This tutorial follows a nanobody, a single-domain antibody fragment, aimed at a putative PAS/PAC sensor protein from Methanoculleus. Every structure and every outcome here is a computed estimate, and only experiments could confirm the binding.

Target: MAGGEPVEGLEVEFRRKDGSVAFVELNESPIIEHGRVVGVQAVGRDITGRKHDEELKNRAFGQIERNIEQFAVLGDHIRQPLQVTLGRAELLDDEKAAAIIRNQVERINEYIRQLDRGWVESRMVRDFLRRHERG

Starting binder: QVQLVESGGGLVQSGDSLRLSCTASGRLSDFYGVGWYRQAPGKRRELVADIGRGGSTFYADSVKGRFTISRDNTKDTVYLQMNSLKPEDTAVYYCNAGYFLSPNEYWGKGTQVTVSS

The predicted pose of the binder on its target:
């Protein structure tokens, strides 16, 4: 603090006697007598719980975003080879072999649809949490 | 009911470049995959390039290194940048979006690309 102006909202990290970390929000005001700054008064508010809640929330959102990406990327890596496989099988002159391959591709594709449902559900949870955080 | 509209086709010379665009009437990000197929006269339609919801790309061996697929979800558009074009690339190019082997698969009407020698 300098010049006799208040300092508000300064966040300070410190270590407690038990070794844990705490966060304090400081608000400082000058003490003025006869037009001069003669001291500083400070009020601290423990914001450790709020900081921990913010960190937990950020980690949770981060994990949801990673899950959404993982479902999508895994789906790509399975779907794209299946497209190639079926495309090649349909060029075969052996209709029975092509039909067998097509049926197996369709069976695998049903599991990919389950991954898609996980992607959709994860996005719904994320969108719900974002709406309630903001409002 | 999603509509896909291709543009950017034309007549070019061997070695030239073209950029195809495909714009969707719905949200492109909702599709599991988006891509380009092509069909030359007398041939079956073949997959040229695909970009998945997760961003993974695929290219047919015949176009690797020359073609690049990309998408812009804010414009609901997928692009195919075609460089070093060859006469063998002559075909009608179709945009495709949706689920593989599904009634929710959509196709554009196609755009002609002709590469003269």
């Amino acid at each position: 603090m300098a010049g006799g102006e208040p300092v508000e909202g300064l966040e300070v990290e410190f270590r407690r006697k038990d070794g844990s970390v705490a966060f304090v929000e400081l608000n400082e005001s000058p003490i003025i007598e006869h037009g001069r700054v003669v001291g500083v008064q400070a009020v601290g508010r423990d914001i450790t719980g709020r900081k921990h809640d913010e960190e937990l929330k950020n980690r949770a959102f981060g994990q949801i975003e990673r899950n959404i990406e993982q479902f999508a990327v895994l789906g790509d890596h399975i779907r794209q080879p299946l497209q190639v496989t079926l495309g090649r099988a349909e060029l075969l002159d052996d209709e029975k072999a092509a039909a067998i391959i097509r049926n197996q591709v369709e069976r695998i594709n049903e599991y990919i649809r389950q991954l898609d449902r996980g992607w959709v559900e994860s996005r719904m949870v994320r969108d719900f949490l974002r709406r309630h955080e903001r409002g | 009911q999603v509509q896909l509209v291709e543009s950017g086709g034309g007549l070019v010379q061997s070695g030239d470049s073209l950029r195809l665009s495909c714009t969707a009437s719905g949200r492109l990000s909702d599709f599991y995959g988006v891509g380009w197929y092509r069909q030359a006269p007398g041939k079956r339609r073949e997959l040229v390039a695909d970009i998945g919801r997760g961003g993974s790309t695929f290219y047919a061996d015949s176009v690797k290194g020359r073609f690049t697929i990309s998408r812009d979800n804010t414009k609901d558009t997928v692009y195919l940048q075609m460089n070093s074009l060859k006469p063998e690339d002559t075909a009608v190019y179709y945009c495709n979006a949706g689920y593989f082997l599904s009634p929710n698969e959509y196709w554009g009407k196609g755009t002609q690309v002709t590469v003269s020698s």

Numbering runs sequentially along each chain. The starting design is modelled against helices of the target. Its CDR2 loop does much of the work: the backbones of R53, G54, G55 and S56 all hydrogen-bond to target D76, D50 forms a salt bridge with target R79, and F58 rests against target Q80 and V84. From CDR1, Y32 touches target R79, I112 and D116. From CDR3, F100 and L101 fill a greasy patch around target L86 and V105, while Y99 meets target D116.

## I51D with S56R

What happens if two CDR2 residues of the starting design change together, I51 to aspartate and S56 to arginine?

Prediction: the variant scores far below the starting design, which remains the running best. S56 had bonded to target D76 through both backbone and side chain, while I51 made only slight contact with target R79 and Q80. With both changes, the model no longer settles on a trustworthy pose. One possible reason is that D51 puts a charge where a nonpolar side chain had been.

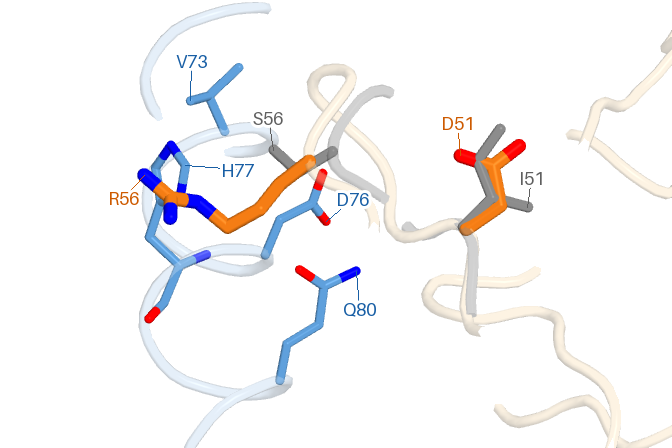
Close-up of S56R and I51D laid onto the earlier pose, with old side chains gray, new ones orange and target residues V73, D76, H77 and Q80 blue. In every panel, a dashed line is a polar contact in that particular model; the text goes by what most predictions agree on, which may be fewer bonds.

## S56I with F58Q

Now S56 becomes isoleucine and F58, near the end of CDR2, becomes glutamine. Does a swap of polar for greasy and greasy for polar help?

Prediction: the modelled interface improves, and this variant becomes the running best. I56 keeps the backbone bonds to target D76 and Q80 and adds contact with V73 and H77. Q58 gives up F58's contact with target V84 but gains a hydrogen bond to Q83. A polar side chain probably suits the glutamines facing position 58, though the two changes cannot be credited separately.

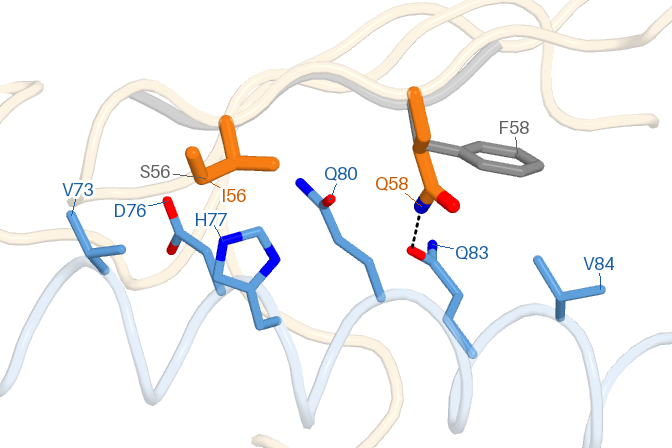
Close-up of S56I and F58Q with target residues V73, D76, H77, Q80, Q83 and V84.

## G54K with Q58T

What if G54, in the CDR2 loop, becomes lysine while Q58 becomes threonine?

Prediction: this pair is expected to destabilize the complex badly, so the running best stands. G54 had offered its backbone to target D76, and Q58 had touched Q80 and bonded to Q83. Neither set of contacts can be relied on now, as the predicted pose is uncertain. Lysine may simply be too bulky where glycine has no side chain.

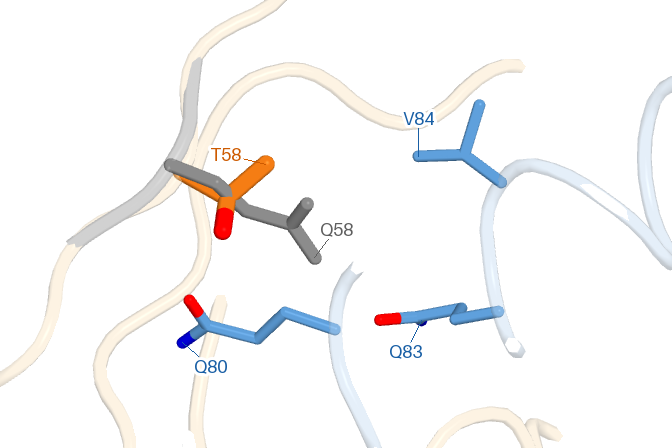
Close-up of Q58T laid onto the earlier pose, with target residues Q80, Q83 and V84.

## Y32F with G54R

Here Y32 in CDR1 loses its hydroxyl to become phenylalanine, and G54 becomes arginine. Can the interface absorb both?

Prediction: predicted affinity is much lower, and the change is not kept. In the running best, Y32 lies against target R79 and D116 and hydrogen-bonds to D116, while the backbone of G54 bonds to D76. The variant's placement on the target is too doubtful to say which contacts survive. The long arginine in place of glycine is a plausible cause, but the pairing leaves this unproven.

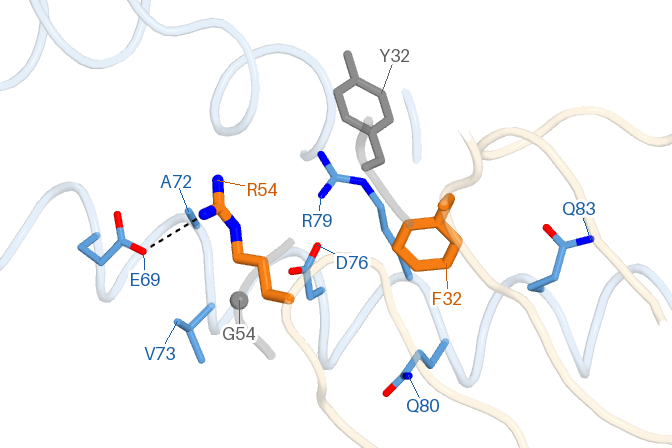
Close-up of Y32F and G54R with target residues E69, A72, V73, D76, R79, Q80 and Q83.

## Q58N with Y99R

What do a shorter amide at position 58 and an arginine in place of Y99, in CDR3, do together?

Prediction: the variant scores far below the running best, which is retained. This time there are contacts to read, and the binder has shifted on the target. N58 loses Q58's bond to Q83 and keeps only a faint touch on V84. Y99 had lain against target R79; R99 instead makes a backbone bond to Q83. Y32 also loses its contacts with D116. Placing R99 near a target arginine may have been unfavorable, since like charges repel.

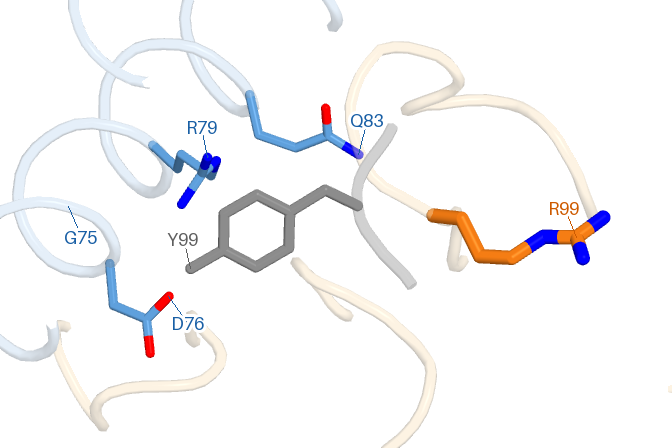
Close-up of Y99R with target residues G75, D76, R79 and Q83.

## R53S with Q58F

Suppose R53 in CDR2 shrinks to serine and Q58 returns to the starting design's phenylalanine. Does the interface hold?

Prediction: predicted binding is sharply reduced, and the running best is unchanged. R53 had reached target A72 and W119 while its backbone bonded to D76; Q58 had served Q80 and Q83. The model gives no dependable arrangement for the pair. Serine is probably too short to replace arginine's reach.

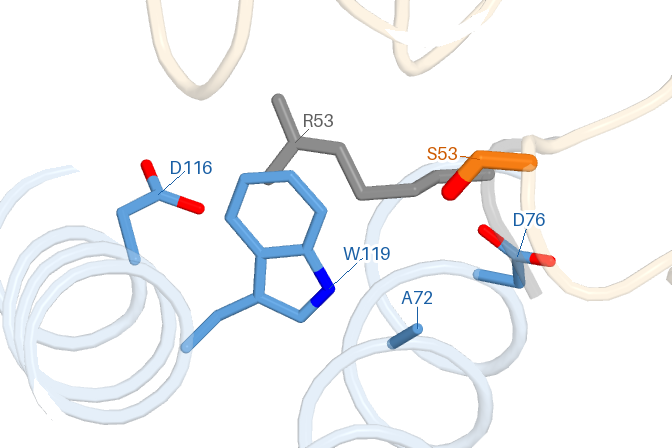
Close-up of R53S laid onto the earlier pose, with target residues A72, D76, D116 and W119.

## G55P with I56F

What if two neighbors in CDR2 change, G55 to proline and I56 to phenylalanine?

Prediction: the modelled interface deteriorates severely, so neither change is carried forward. The backbones of both residues had bonded to target D76, and I56 had also touched V73, H77 and Q80. No reliable pose remains to show what replaces them. Proline lacks the backbone N–H of other residues and is rigid, which may disturb this loop.

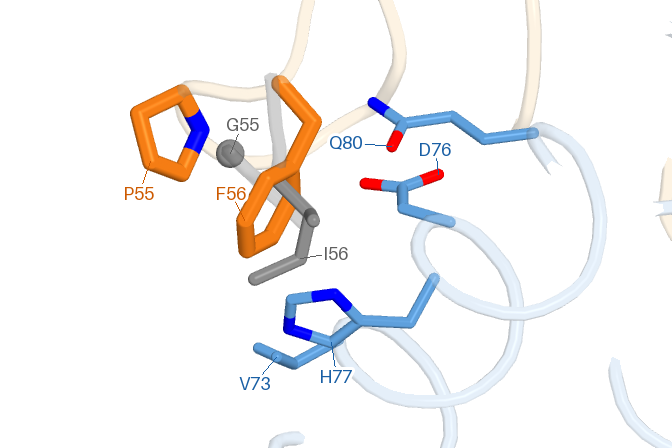
Close-up of I56F and G55P with target residues V73, D76, H77 and Q80.

## Y99H with L101Y

Moving to CDR3, how does the complex respond when Y99 becomes histidine and L101 becomes tyrosine?

Prediction: the pair is predicted to destabilize the complex strongly, and the running best stays. Y99 had lain against target R79, and L101 against N109. The new placement cannot be trusted. Tyrosine's larger, polar-tipped ring may not fit where leucine sat, though H99 could equally be to blame.

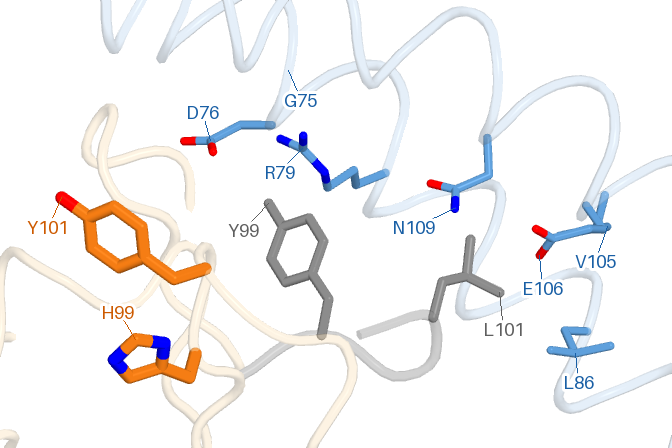
Close-up of L101Y and Y99H laid onto the earlier pose, with target residues G75, D76, R79, L86, V105, E106 and N109.

## G54R with Q58F

Arginine at position 54 comes up again, now beside phenylalanine at position 58. Does the new partner alter the result?

Prediction: no; the variant scores far below the running best, which remains in place. The contacts at stake are the G54 backbone bond to target D76 and Q58's contacts with Q80 and Q83, and the model cannot place the binder confidently enough to show their fate. As before, a bulky side chain at a glycine position is a likely problem, but not an isolated one.

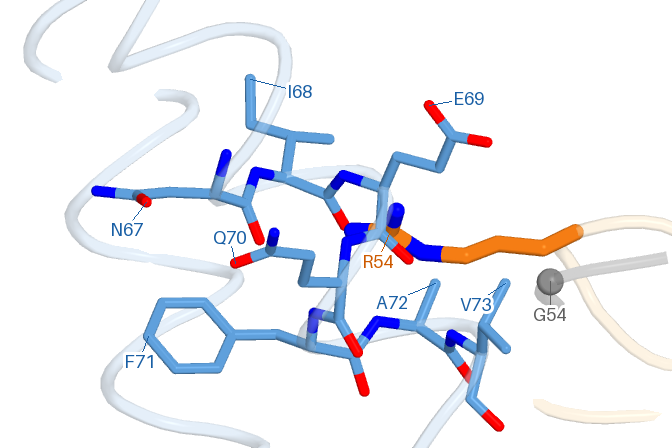
Close-up of G54R laid onto the earlier pose, with target residues N67, I68, E69, Q70, F71, A72 and V73.

## Y32Q with I56N

What if Y32 gives up its ring for glutamine, and I56 becomes the polar asparagine?

Prediction: predicted binding is improved, and this variant becomes the running best. Q32 loses Y32's contacts with target D116 but makes a backbone bond to R79. N56 keeps the backbone bonds to D76 and Q80, gives up V73, and adds a side-chain bond to Q80. Elsewhere, D50 now forms a salt bridge with R79, and F100 gains contact with R79 and N109, while Y99 lets go of R79. Asparagine's polarity probably suits target Q80, but the gain belongs to the pair.

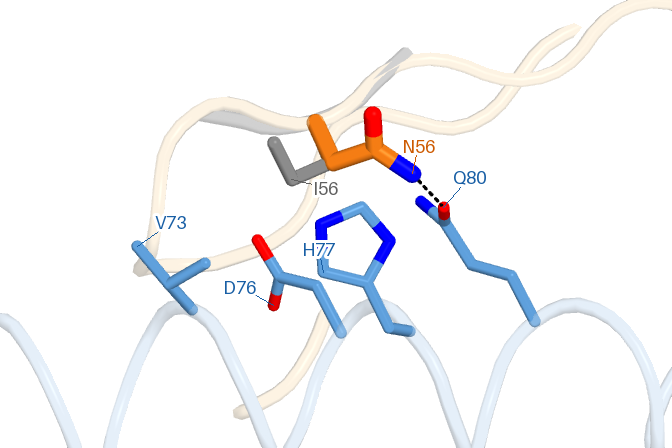
Close-up of I56N with target residues V73, D76, H77 and Q80.

## G54L with L101V

Would an uncharged side chain do at position 54? G54 becomes leucine while L101 in CDR3 is trimmed to valine.

Prediction: predicted affinity drops a long way, and the running best is kept. G54's backbone had bonded to target D76, and L101 had rested on E106 and N109; the variant's pose is too uncertain to trace either. Leucine carries no charge, so bulk at position 54 is the simpler suspect, with L101V a possible contributor.

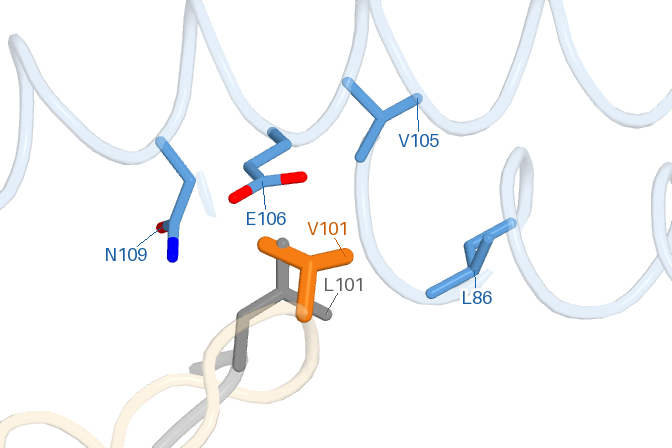
Close-up of L101V with target residues L86, V105, E106 and N109.

## D30L with I51V

What follows when D30 in CDR1 becomes leucine and I51 in CDR2 becomes valine?

Prediction: predicted binding is essentially unchanged, so the running best is not replaced. D30 had formed a salt bridge with target R123; L30 lies against W119 instead. Position 51 makes only marginal contact either way. Perhaps the new nonpolar contact offsets the lost charge pair.

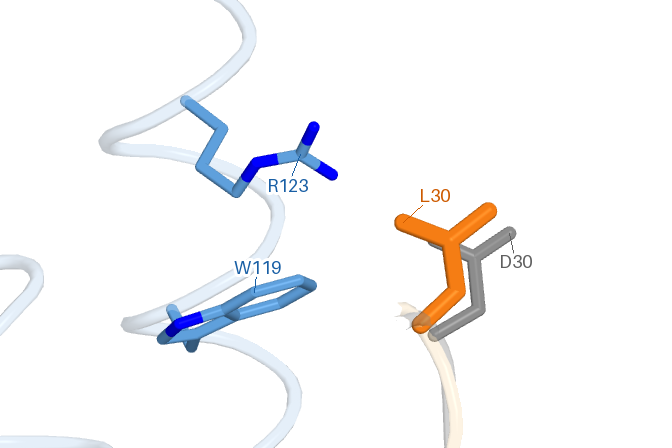
Close-up of D30L with target residues W119 and R123.

## G33D with F100L

How much depends on G33 in CDR1 and F100 in CDR3, if they become aspartate and leucine?

Prediction: the complex is predicted to be strongly destabilized, and the running best stands. G33 had only grazed target R79, but F100 had touched seven target residues, among them L82, L86, V105 and I112, with a backbone bond to N109. None of this is confidently modelled any longer. Leucine lacks the aromatic ring and probably fills the patch less well.

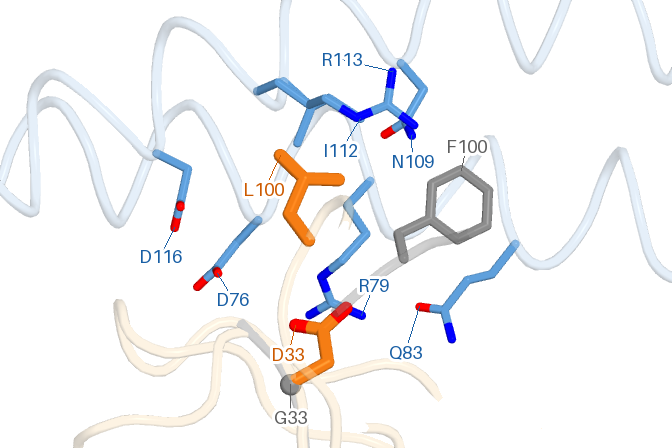
Close-up of F100L and G33D laid onto the earlier pose, with target residues D76, R79, Q83, N109, I112, R113 and D116.

## D50T with G55F

Can D50 become threonine while G55 becomes phenylalanine, both in CDR2?

Prediction: the variant scores far below the running best and is set aside. D50 had paired with target R79 and bonded to Q80, and G55's backbone had bonded to D76. The model offers no pose firm enough to show what is left. Threonine has no negative charge to answer R79, a plausible part of the loss.

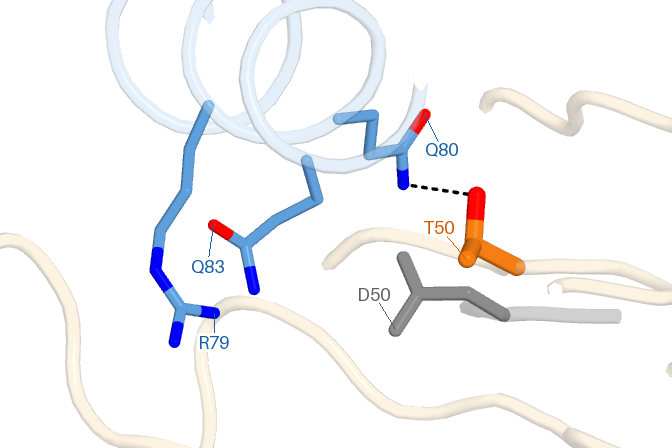
Close-up of D50T with target residues R79, Q80 and Q83.

## D50W with L101I

Finally, what if D50 becomes the large aromatic tryptophan and L101 becomes its isomer, isoleucine?

Prediction: the modelled interface deteriorates greatly, and the running best is retained. At stake are D50's salt bridge with target R79 and bond to Q80, and L101's contact with E106 and N109. The predicted placement is again unreliable. Tryptophan, like threonine, cannot supply the negative charge, though L101I may also matter.

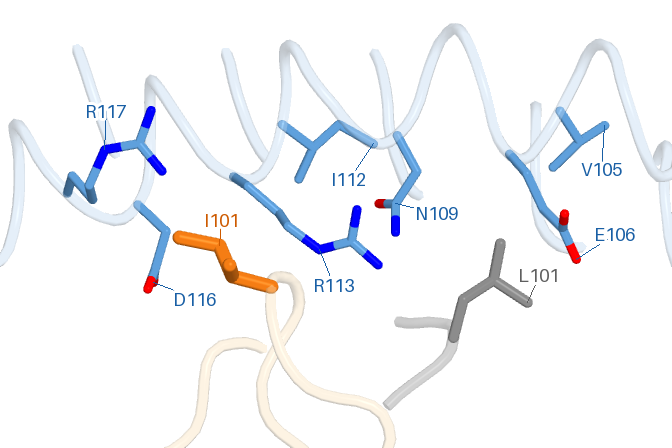
Close-up of L101I laid onto the earlier pose, with target residues V105, E106, N109, I112, R113, D116 and R117.

## What this target wants from a binder

The overall best is the variant with Y32Q and I56N, built on the earlier F58Q. It is predicted to bind far better than the starting design, though its modelled interface is only moderately confident.

Final binder: QVQLVESGGGLVQSGDSLRLSCTASGRLSDFQGVGWYRQAPGKRRELVADIGRGGNTQYADSVKGRFTISRDNTKDTVYLQMNSLKPEDTAVYYCNAGYFLSPNEYWGKGTQVTVSS

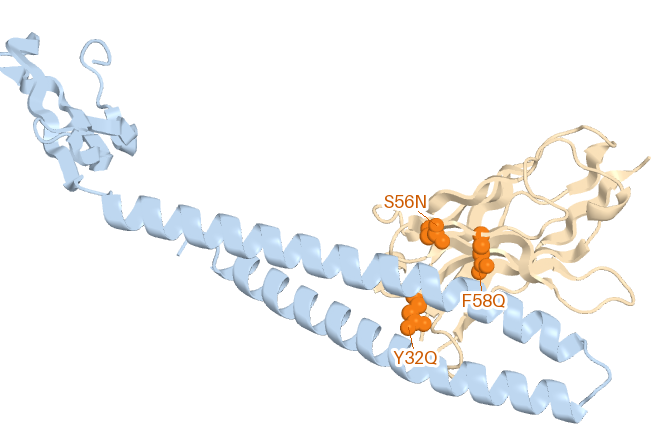
The whole final complex, with the target pale blue, the binder pale orange and the side chains that differ from the start shown as orange spheres.

The predictions favor a compact, polar CDR2 over target D76, Q80 and Q83. Glycine looks best at 54 and 55: every replacement tried there came with a large predicted loss, though always alongside another change. Position 56 favors asparagine, with isoleucine workable, while arginine and phenylalanine appeared only in failing pairs. Glutamine is the safest choice at 58, where threonine, asparagine and a return to phenylalanine all sat in poor variants.

Charge matters too. Keep an acid at 50 to face target R79, and keep R53, which reaches A72, W119 and D116. Position 30 seems more forgiving, as leucine was tolerated there together with I51V. Position 51 accepts valine, but aspartate is best avoided.

In CDR3, keep F100 for the largely greasy patch and L101 beside it, since tyrosine, valine and isoleucine at 101 all fell in failing pairs. At position 32, glutamine belongs to the best design, so an aromatic ring is not essential there. Because nearly every result comes from paired changes, these are leanings to test one at a time, not settled rules.